Scientist: A helix leucine, cradled by a nanobody's CDR2, marks this site on the target, a putative restriction endonuclease domain-containing protein from Cyanobacteriota.

The target is: MVTTTDQQPQTLSLEEFLQQQETKPATEFFYGNLTQKPMPTGKHSRLQSRLAREIDQRTEESEIALALTELRCTFGGRSLVPDIAVIRWENLPWDEDETIGDRFEQCPDWVIEILSPQQPQHLVMEKILFCLQHGTMLGWLIDPYVESVTVFKKDQAPTLHLSTPLPDTQDLALPMLDGLEDWQLYAKDLFGWLKRSTR

The starting nanobody is: QVQLQESGGGLVQAGGSLRLSCAASGFTISNSLMGWYRQAPGKEREFVAWILGPDAKVYADSVKGRFTISRDNAKNTVYLQMNSLKPEDTAVYYCARFEIPRGRQIEYWGQGTQVTVSS

Here is the predicted structure of the unmutated complex.
Amino acid sequence: MVTTTDQQPQTLSLEEFLQQQETKPATEFFYGNLTQKPMPTGKHSRLQSRLAREIDQRTEESEIALALTELRCTFGGRSLVPDIAVIRWENLPWDEDETIGDRFEQCPDWVIEILSPQQPQHLVMEKILFCLQHGTMLGWLIDPYVESVTVFKKDQAPTLHLSTPLPDTQDLALPMLDGLEDWQLYAKDLFGWLKRSTR
Amino acid sequence: QVQLQESGGGLVQAGGSLRLSCAASGFTISNSLMGWYRQAPGKEREFVAWILGPDAKVYADSVKGRFTISRDNAKNTVYLQMNSLKPEDTAVYYCARFEIPRGRQIEYWGQGTQVTVSS
Repeated sequence: MVTTTDQQPQTLSLEEFLQQQETKPATEFFYGNLTQKPMPTGKHSRLQSRLAREIDQRTEESEIALALTELRCTFGGRSLVPDIAVIRWENLPWDEDETIGDRFEQCPDWVIEILSPQQPQHLVMEKILFCLQHGTMLGWLIDPYVESVTVFKKDQAPTLHLSTPLPDTQDLALPMLDGLEDWQLYAKDLFGWLKRSTR
Repeated sequence: QVQLQESGGGLVQAGGSLRLSCAASGFTISNSLMGWYRQAPGKEREFVAWILGPDAKVYADSVKGRFTISRDNAKNTVYLQMNSLKPEDTAVYYCARFEIPRGRQIEYWGQGTQVTVSS
């Protein structure tokens, strides 16, 4: 049982929040407000697991990046737990014994959020925009229920990618973090991971 | 029907300021990603700023620290305060709405307002 010492209108400080025991699902903090993430569904869990694997297969051995799931990232006065945080190798924290550090106090380089049915989309988009404001280079908002990926980059309009493209639109590969340009992944392919493969 | 109407453009000397307004109708801006883009002659339209809420604002590096995006939900209006203007800020400025995806059109654009910054 945690008791706050702050007698103001029950506003919890970031430091006080970080001393609390982690919850399942994880709780995120911004400006004294707490938001608990929804429990993952099968679609959410499958996309998260498969996408992280696909990224790591292409980035780990060449030391481009790591795809870290459910990692607490604390920066800019907020504490967030993206579904996948992709962090470039040069930005990873290392302990003195050259093992990966536990404290992540910078924004990820590529943030990936997978929408659950009970999440308001604009709140998840707000997380991505906050990351972009603090140095994140690429954001993906994945909606497995409409089978869409919305891609955010600071220097471009957001782009919408559908598993079934709209008429008279070109089906383009999903934009990737620098160093992954040779990976041709389409929204159709990503949402295809949800399907049963039968012979 | 979604409509976006920009205003506040004009001619200004370098170092000056302008405030652009974007009056929105046919939707409520409070849950929409709104933005400003600009297009100089012979160039592609480029990002200037996004706003979703008071703590969700993103700026292009070329304008960060000089431009401020804001909104007034009661007036259903988005603003762009442009300070320390430079000749390279000369462009047509467009207000944009990006709908949170539900399988509909993602982009709505205004007609644009001309900003000209003289030396």

Colleague: That leucine is target L129, numbering sequentially along each chain rather than by an antibody scheme. All structures and mutation effects here are computed, not measured.

Scientist: Would the binder bind better or worse after I100E and R102N in its CDR3?

Colleague: Far worse, by prediction, with no reliable binding pose. I100 rests on target Q121 and M125, and R102 forms a salt bridge with target D143. Charging a hydrophobic contact and removing that bridge could each hurt.

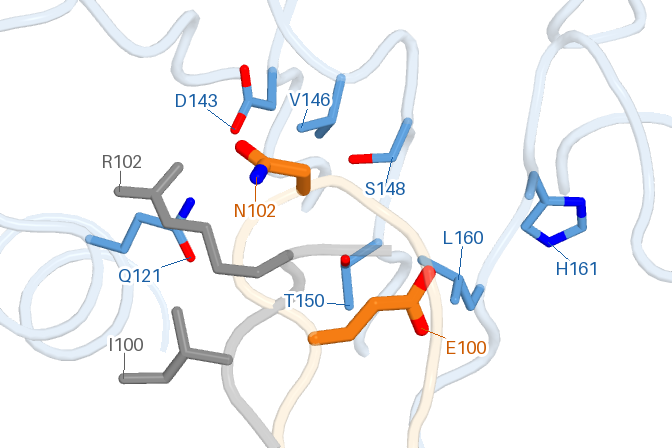
I100E and R102N overlaid on the earlier pose, with old side chains gray, new ones orange and target residues, including Q121 and D143, blue. In every panel, a dashed line is a polar contact in that particular model; only those that persist from model to model count as bonds in the text.

Scientist: Would M34L, D55Y and K57R be a step backward for the starting design?

Colleague: No, a predicted step forward, giving the best design so far. In CDR2, Y55 keeps the contact with target Y31, perhaps benefiting from an aromatic ring. R57 hydrogen-bonds through its backbone to target Q133, which lysine only grazes. Position 34 has no lasting contact either way.

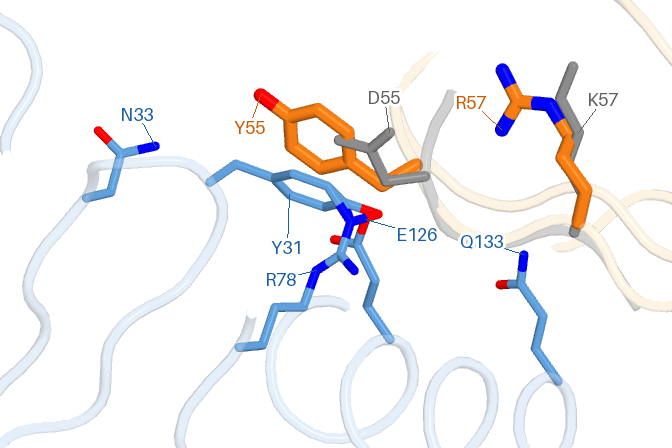
D55Y and K57R with target Y31, E126 and Q133.

Scientist: Consider adding S30I and P54D. Do they raise, lower or preserve binding?

Colleague: They raise predicted binding, and both carry forward. Position 30 stays unengaged, but the backbones of D54 and Y55 gain hydrogen bonds to target E126, possibly because removing proline frees the loop. Binder N31 also gains one to target H122, while L33 loosens from target M125.

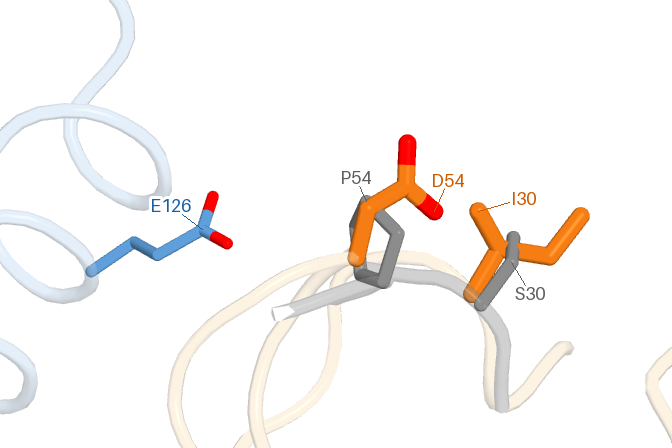
P54D and S30I with target E126.

Scientist: Can you tell me whether I100L and P101L damage the interface?

Colleague: No, predicted binding likely holds, though neither is kept. I100, now against target T150 and P158, gives way to a leucine touching M125, T150 and F152, with a backbone hydrogen bond to Q121. Perhaps offsetting that, position 101 leaves target Q121 and binder N31 loses its hydrogen bond.

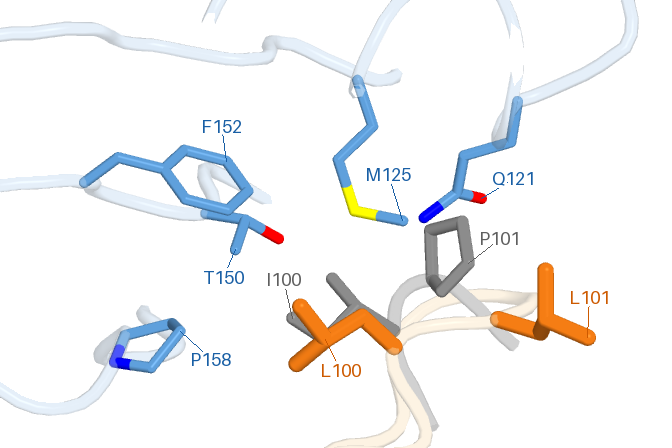
I100L and P101L with target Q121, M125, T150 and F152.

Scientist: Is binding better or worse after W50H and I100Q?

Colleague: Neither, it is expected to be similar, so the best design so far stands. W50 spreads across target L129, F152, P158 and their neighbours, whereas histidine only skims that patch. Q100 retains target T150 but loses P158. Binder L33 settles against target M125 and P158, which may compensate.

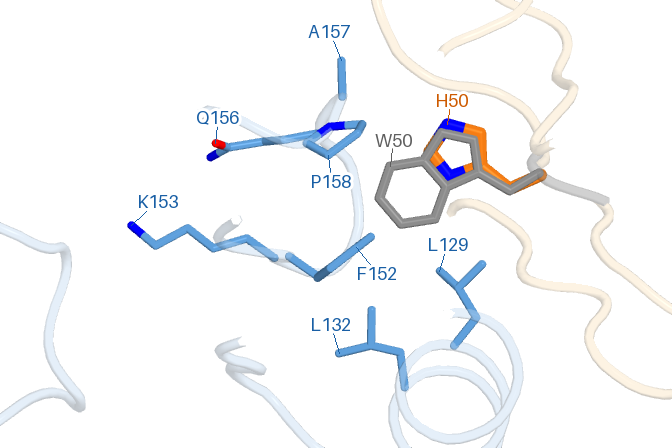
W50H with target L129, F152 and P158.

Scientist: Would I100H alone be a step backward?

Colleague: Yes, modelled binding worsens sharply, leaving no dependable pose, so isoleucine stays against target T150 and P158. Since the leucine and glutamine variants are tolerated, the rigid ring may matter more than polarity.

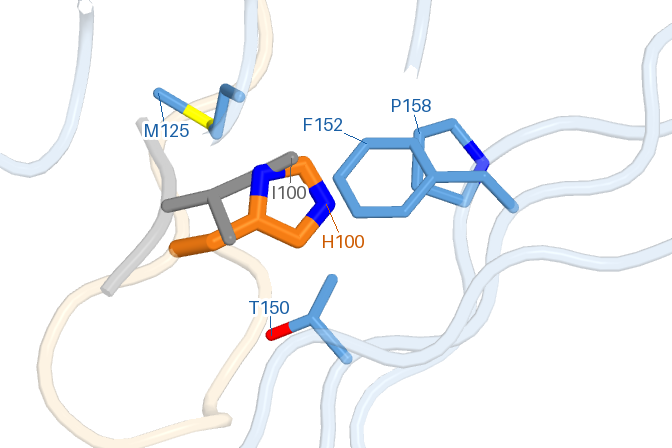
I100H overlaid on the earlier pose, with target T150, F152 and P158.

Scientist: Take L52Y, R57K and G103R. Do they raise, lower or preserve binding?

Colleague: They greatly lower predicted binding and are dropped, with the pose left uncertain. L52 nestles against target M125, E126 and L129, where tyrosine may be too large. But R57's bond to target Q133 is also at stake, and arginine adds bulk where G103 brushes target V146, L160 and L162.

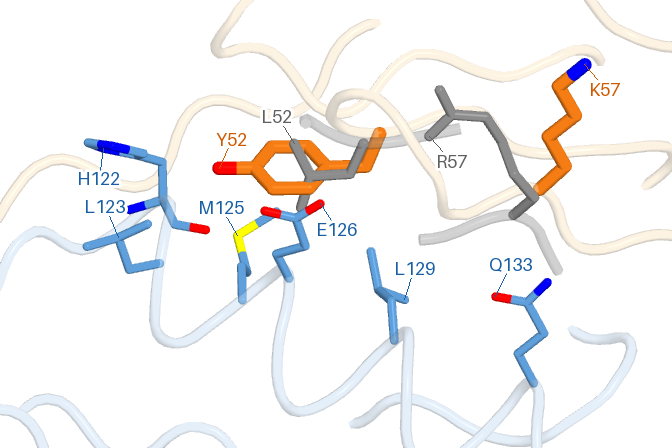
L52Y and R57K with target M125, E126, L129 and Q133.

Scientist: Do N31S, Y55F and A56K damage the interface?

Colleague: Yes, predicted binding likely suffers badly, with no convincing pose, so none is kept. A56 sits against target E126 and L129, and lysine may not fit despite the nearby acid. Serine might also lose N31's hydrogen bond to target H122, while phenylalanine removes Y55's hydroxyl.

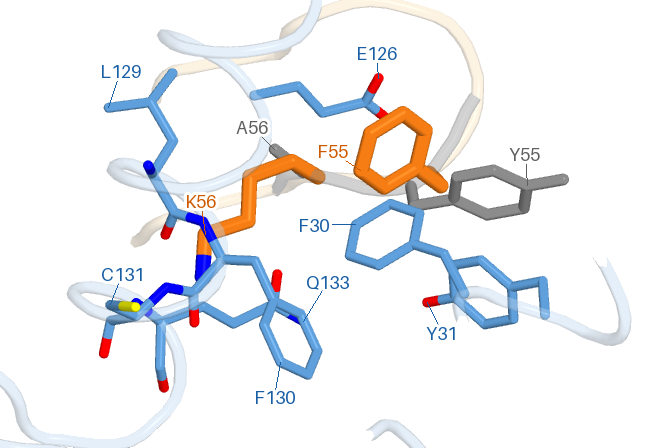
Y55F and A56K overlaid on the earlier pose, with target Y31, E126 and L129.

Scientist: Would the nanobody bind better or worse with L33H and L52I?

Colleague: Much worse, apparently, and the prediction cannot place it reliably. Both are discarded. L33 lightly touches target L129, F152 and P158, a nonpolar patch that may disfavor histidine. Isoleucine branches closer to the backbone than L52 and may sit poorly on the target helix.

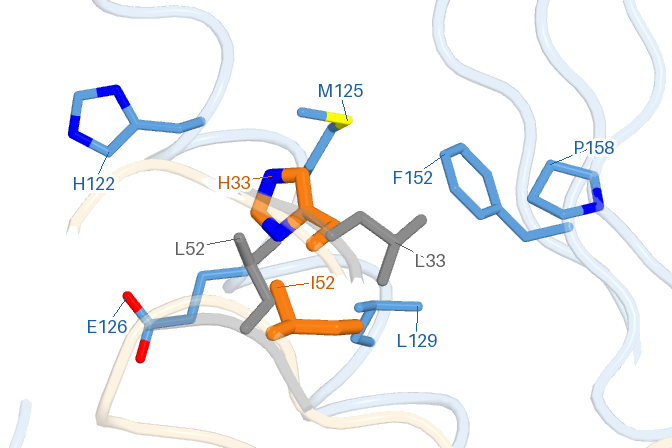
L52I and L33H overlaid on the earlier pose, with target M125, L129 and F152.

Scientist: Would Q105L set the binder back?

Colleague: No, it improves computed binding and joins the best design so far. This CDR3 glutamine hydrogen-bonds to the backbone of target P158 and L160. Leucine gives up those bonds and lies against T159 and L160, suggesting that this strand rewards nonpolar packing. Binder R102 also gains target L115, V146 and the D143 salt bridge, while R104 leaves target L166.

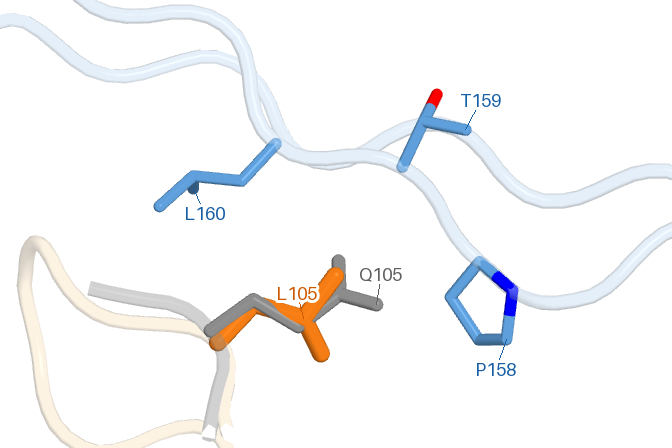
Q105L with target P158, T159 and L160.

Scientist: Consider Y55G, R57T and V58N. Does binding rise, fall or hold?

Colleague: It falls steeply in the prediction, with no settled pose, so none carries forward. Glycine removes the ring lying against target F30, Y31, R78 and E126. Asparagine puts a polar group where V58 meets target L129 and L132, and threonine might disturb the backbone bond to target Q133. Any could contribute.

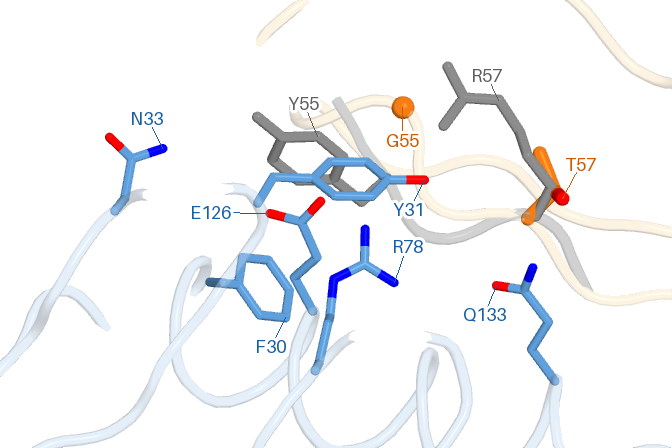
Y55G and R57T overlaid on the earlier pose, with target Y31, R78, E126 and Q133.

Scientist: Can you say whether Y55W, V58A and F98M harm the interface?

Colleague: Yes, modelled binding likely suffers heavily, and this variant, lacking a credible pose, is set aside. Alanine offers target L129 and L132 less surface, methionine removes the ring against target A157 and P158, and tryptophan adds bulk beside target Y31.

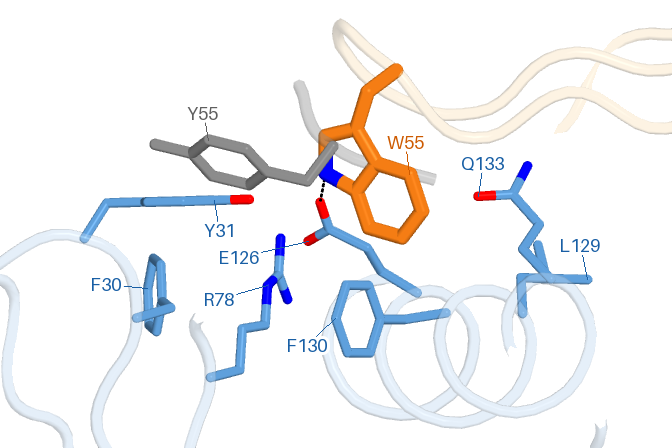
Y55W with target F30, Y31, R78 and E126.

Scientist: Is binding better or worse with Y55W and F98Y?

Colleague: Worse, by prediction, so neither stays. Both residues keep their predecessors' partners, so the contacts don't explain it. The milder loss suggests that V58A or F98M contributes to the previous variant's drop.

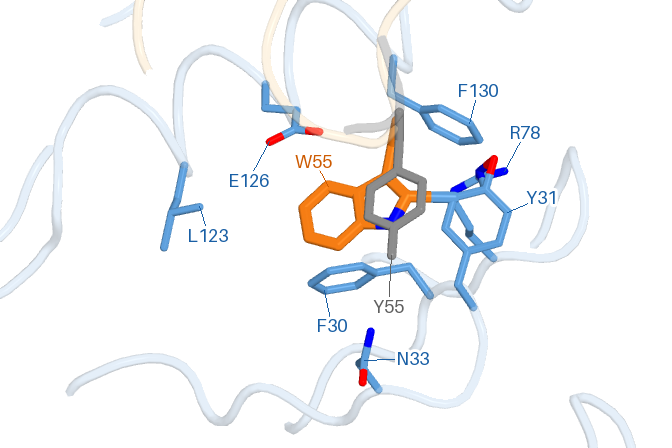
Y55W with target Y31, R78, E126 and F130.

Scientist: Would L52Q, V58I and R102D be a step backward?

Colleague: Yes, a large predicted one, and they are dropped. Q52 keeps leucine's contacts and adds hydrogen bonds to the backbone of target H122 and E126, which may not repay burying an amide. I58 loses target K154. D102 loses the salt bridge to target D143, whose charge it now shares, and most of arginine's packing.

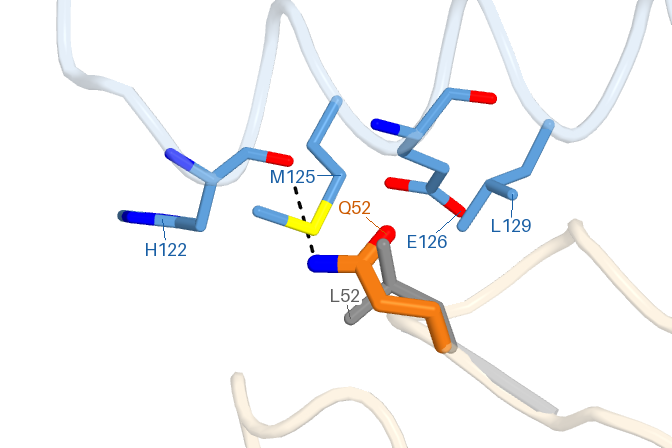
L52Q with target H122, M125, E126 and L129.

Scientist: Consider S32A, Y55S and P101L. Do they raise, lower or preserve binding?

Colleague: They raise computed binding, making this the best design so far. S55 gives up target F30 but keeps Y31 and the backbone bond to E126, adding contact with F130 and hydrogen bonds to R78 and E126. A small hydroxyl may suit those charged neighbours. Positions 32 and 101 have no stable contacts before or after, yet may contribute indirectly: binder I100 shifts from target M125 and F152 toward Q121, and R104 regains target L166.

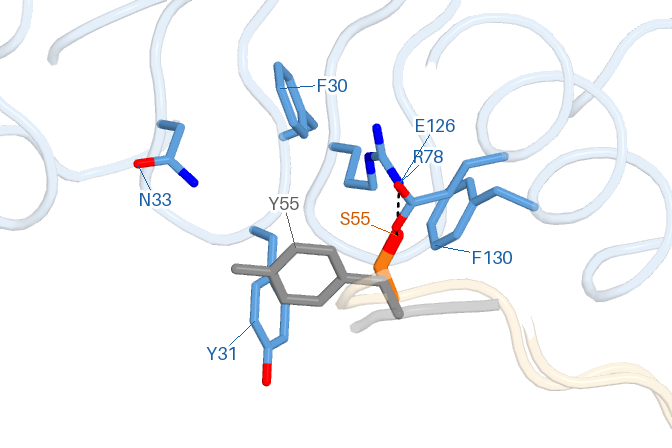
Y55S with target Y31, R78, E126 and F130.

Scientist: Can you tell me whether A56I and I100Y damage the interface?

Colleague: Yes, predicted binding likely suffers greatly. I56 reaches beyond target L129 to E126 and F130, but Y100 loses target Q121, backbone bond included, while gaining M125. Binder N31 leaves target H122, and L52 leaves target M125. The added bulk may displace these neighbours from the helix.

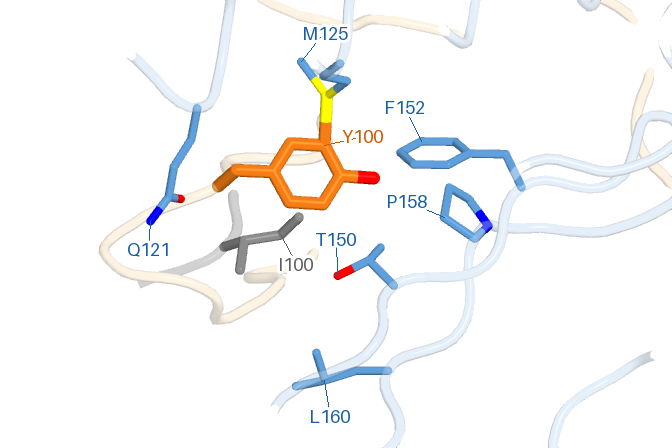
I100Y with target Q121, M125 and T150.

Scientist: Which design is best overall?

Colleague: The one carrying S30I, S32A, M34L, P54D, D55S, K57R, P101L and Q105L. It has a confidently modelled interface and is predicted to bind far better than the start.

Its sequence is: QVQLQESGGGLVQAGGSLRLSCAASGFTIINALLGWYRQAPGKEREFVAWILGDSARVYADSVKGRFTISRDNAKNTVYLQMNSLKPEDTAVYYCARFEILRGRLIEYWGQGTQVTVSS

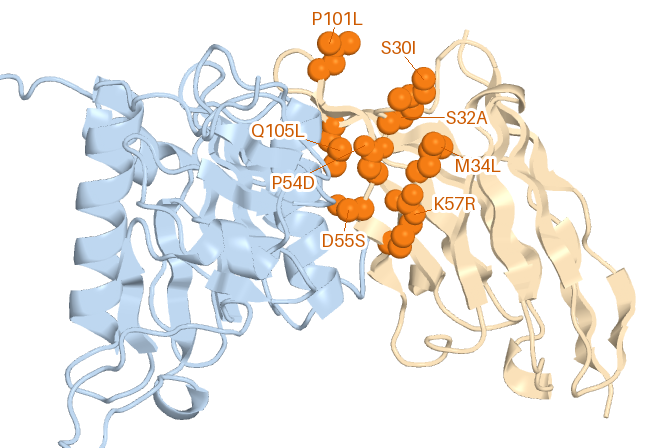
The final complex, with the target pale blue, the binder pale orange and side chains differing from the start as orange spheres.

Scientist: So what does this target want from a binder?

Colleague: The predictions favor a CDR2 fitted closely around target L129, with leucine at 52, alanine at 56 and valine at 58. Beside these, they favor backbone hydrogen bonds from D54 to target E126 and from R57 to target Q133, plus serine at 55 bonding to target R78 and E126. In CDR3, they favor phenylalanine at 98 over target A157 and P158, an uncharged side chain without a ring at 100, and leucine at 105 along target T159 and L160.

They disfavor rings or an acid at 100, bulk at 56, and replacing L52, V58, F98 or R102. Only Q105L and I100H are isolated, so the other preferences are inferences from mutations made together.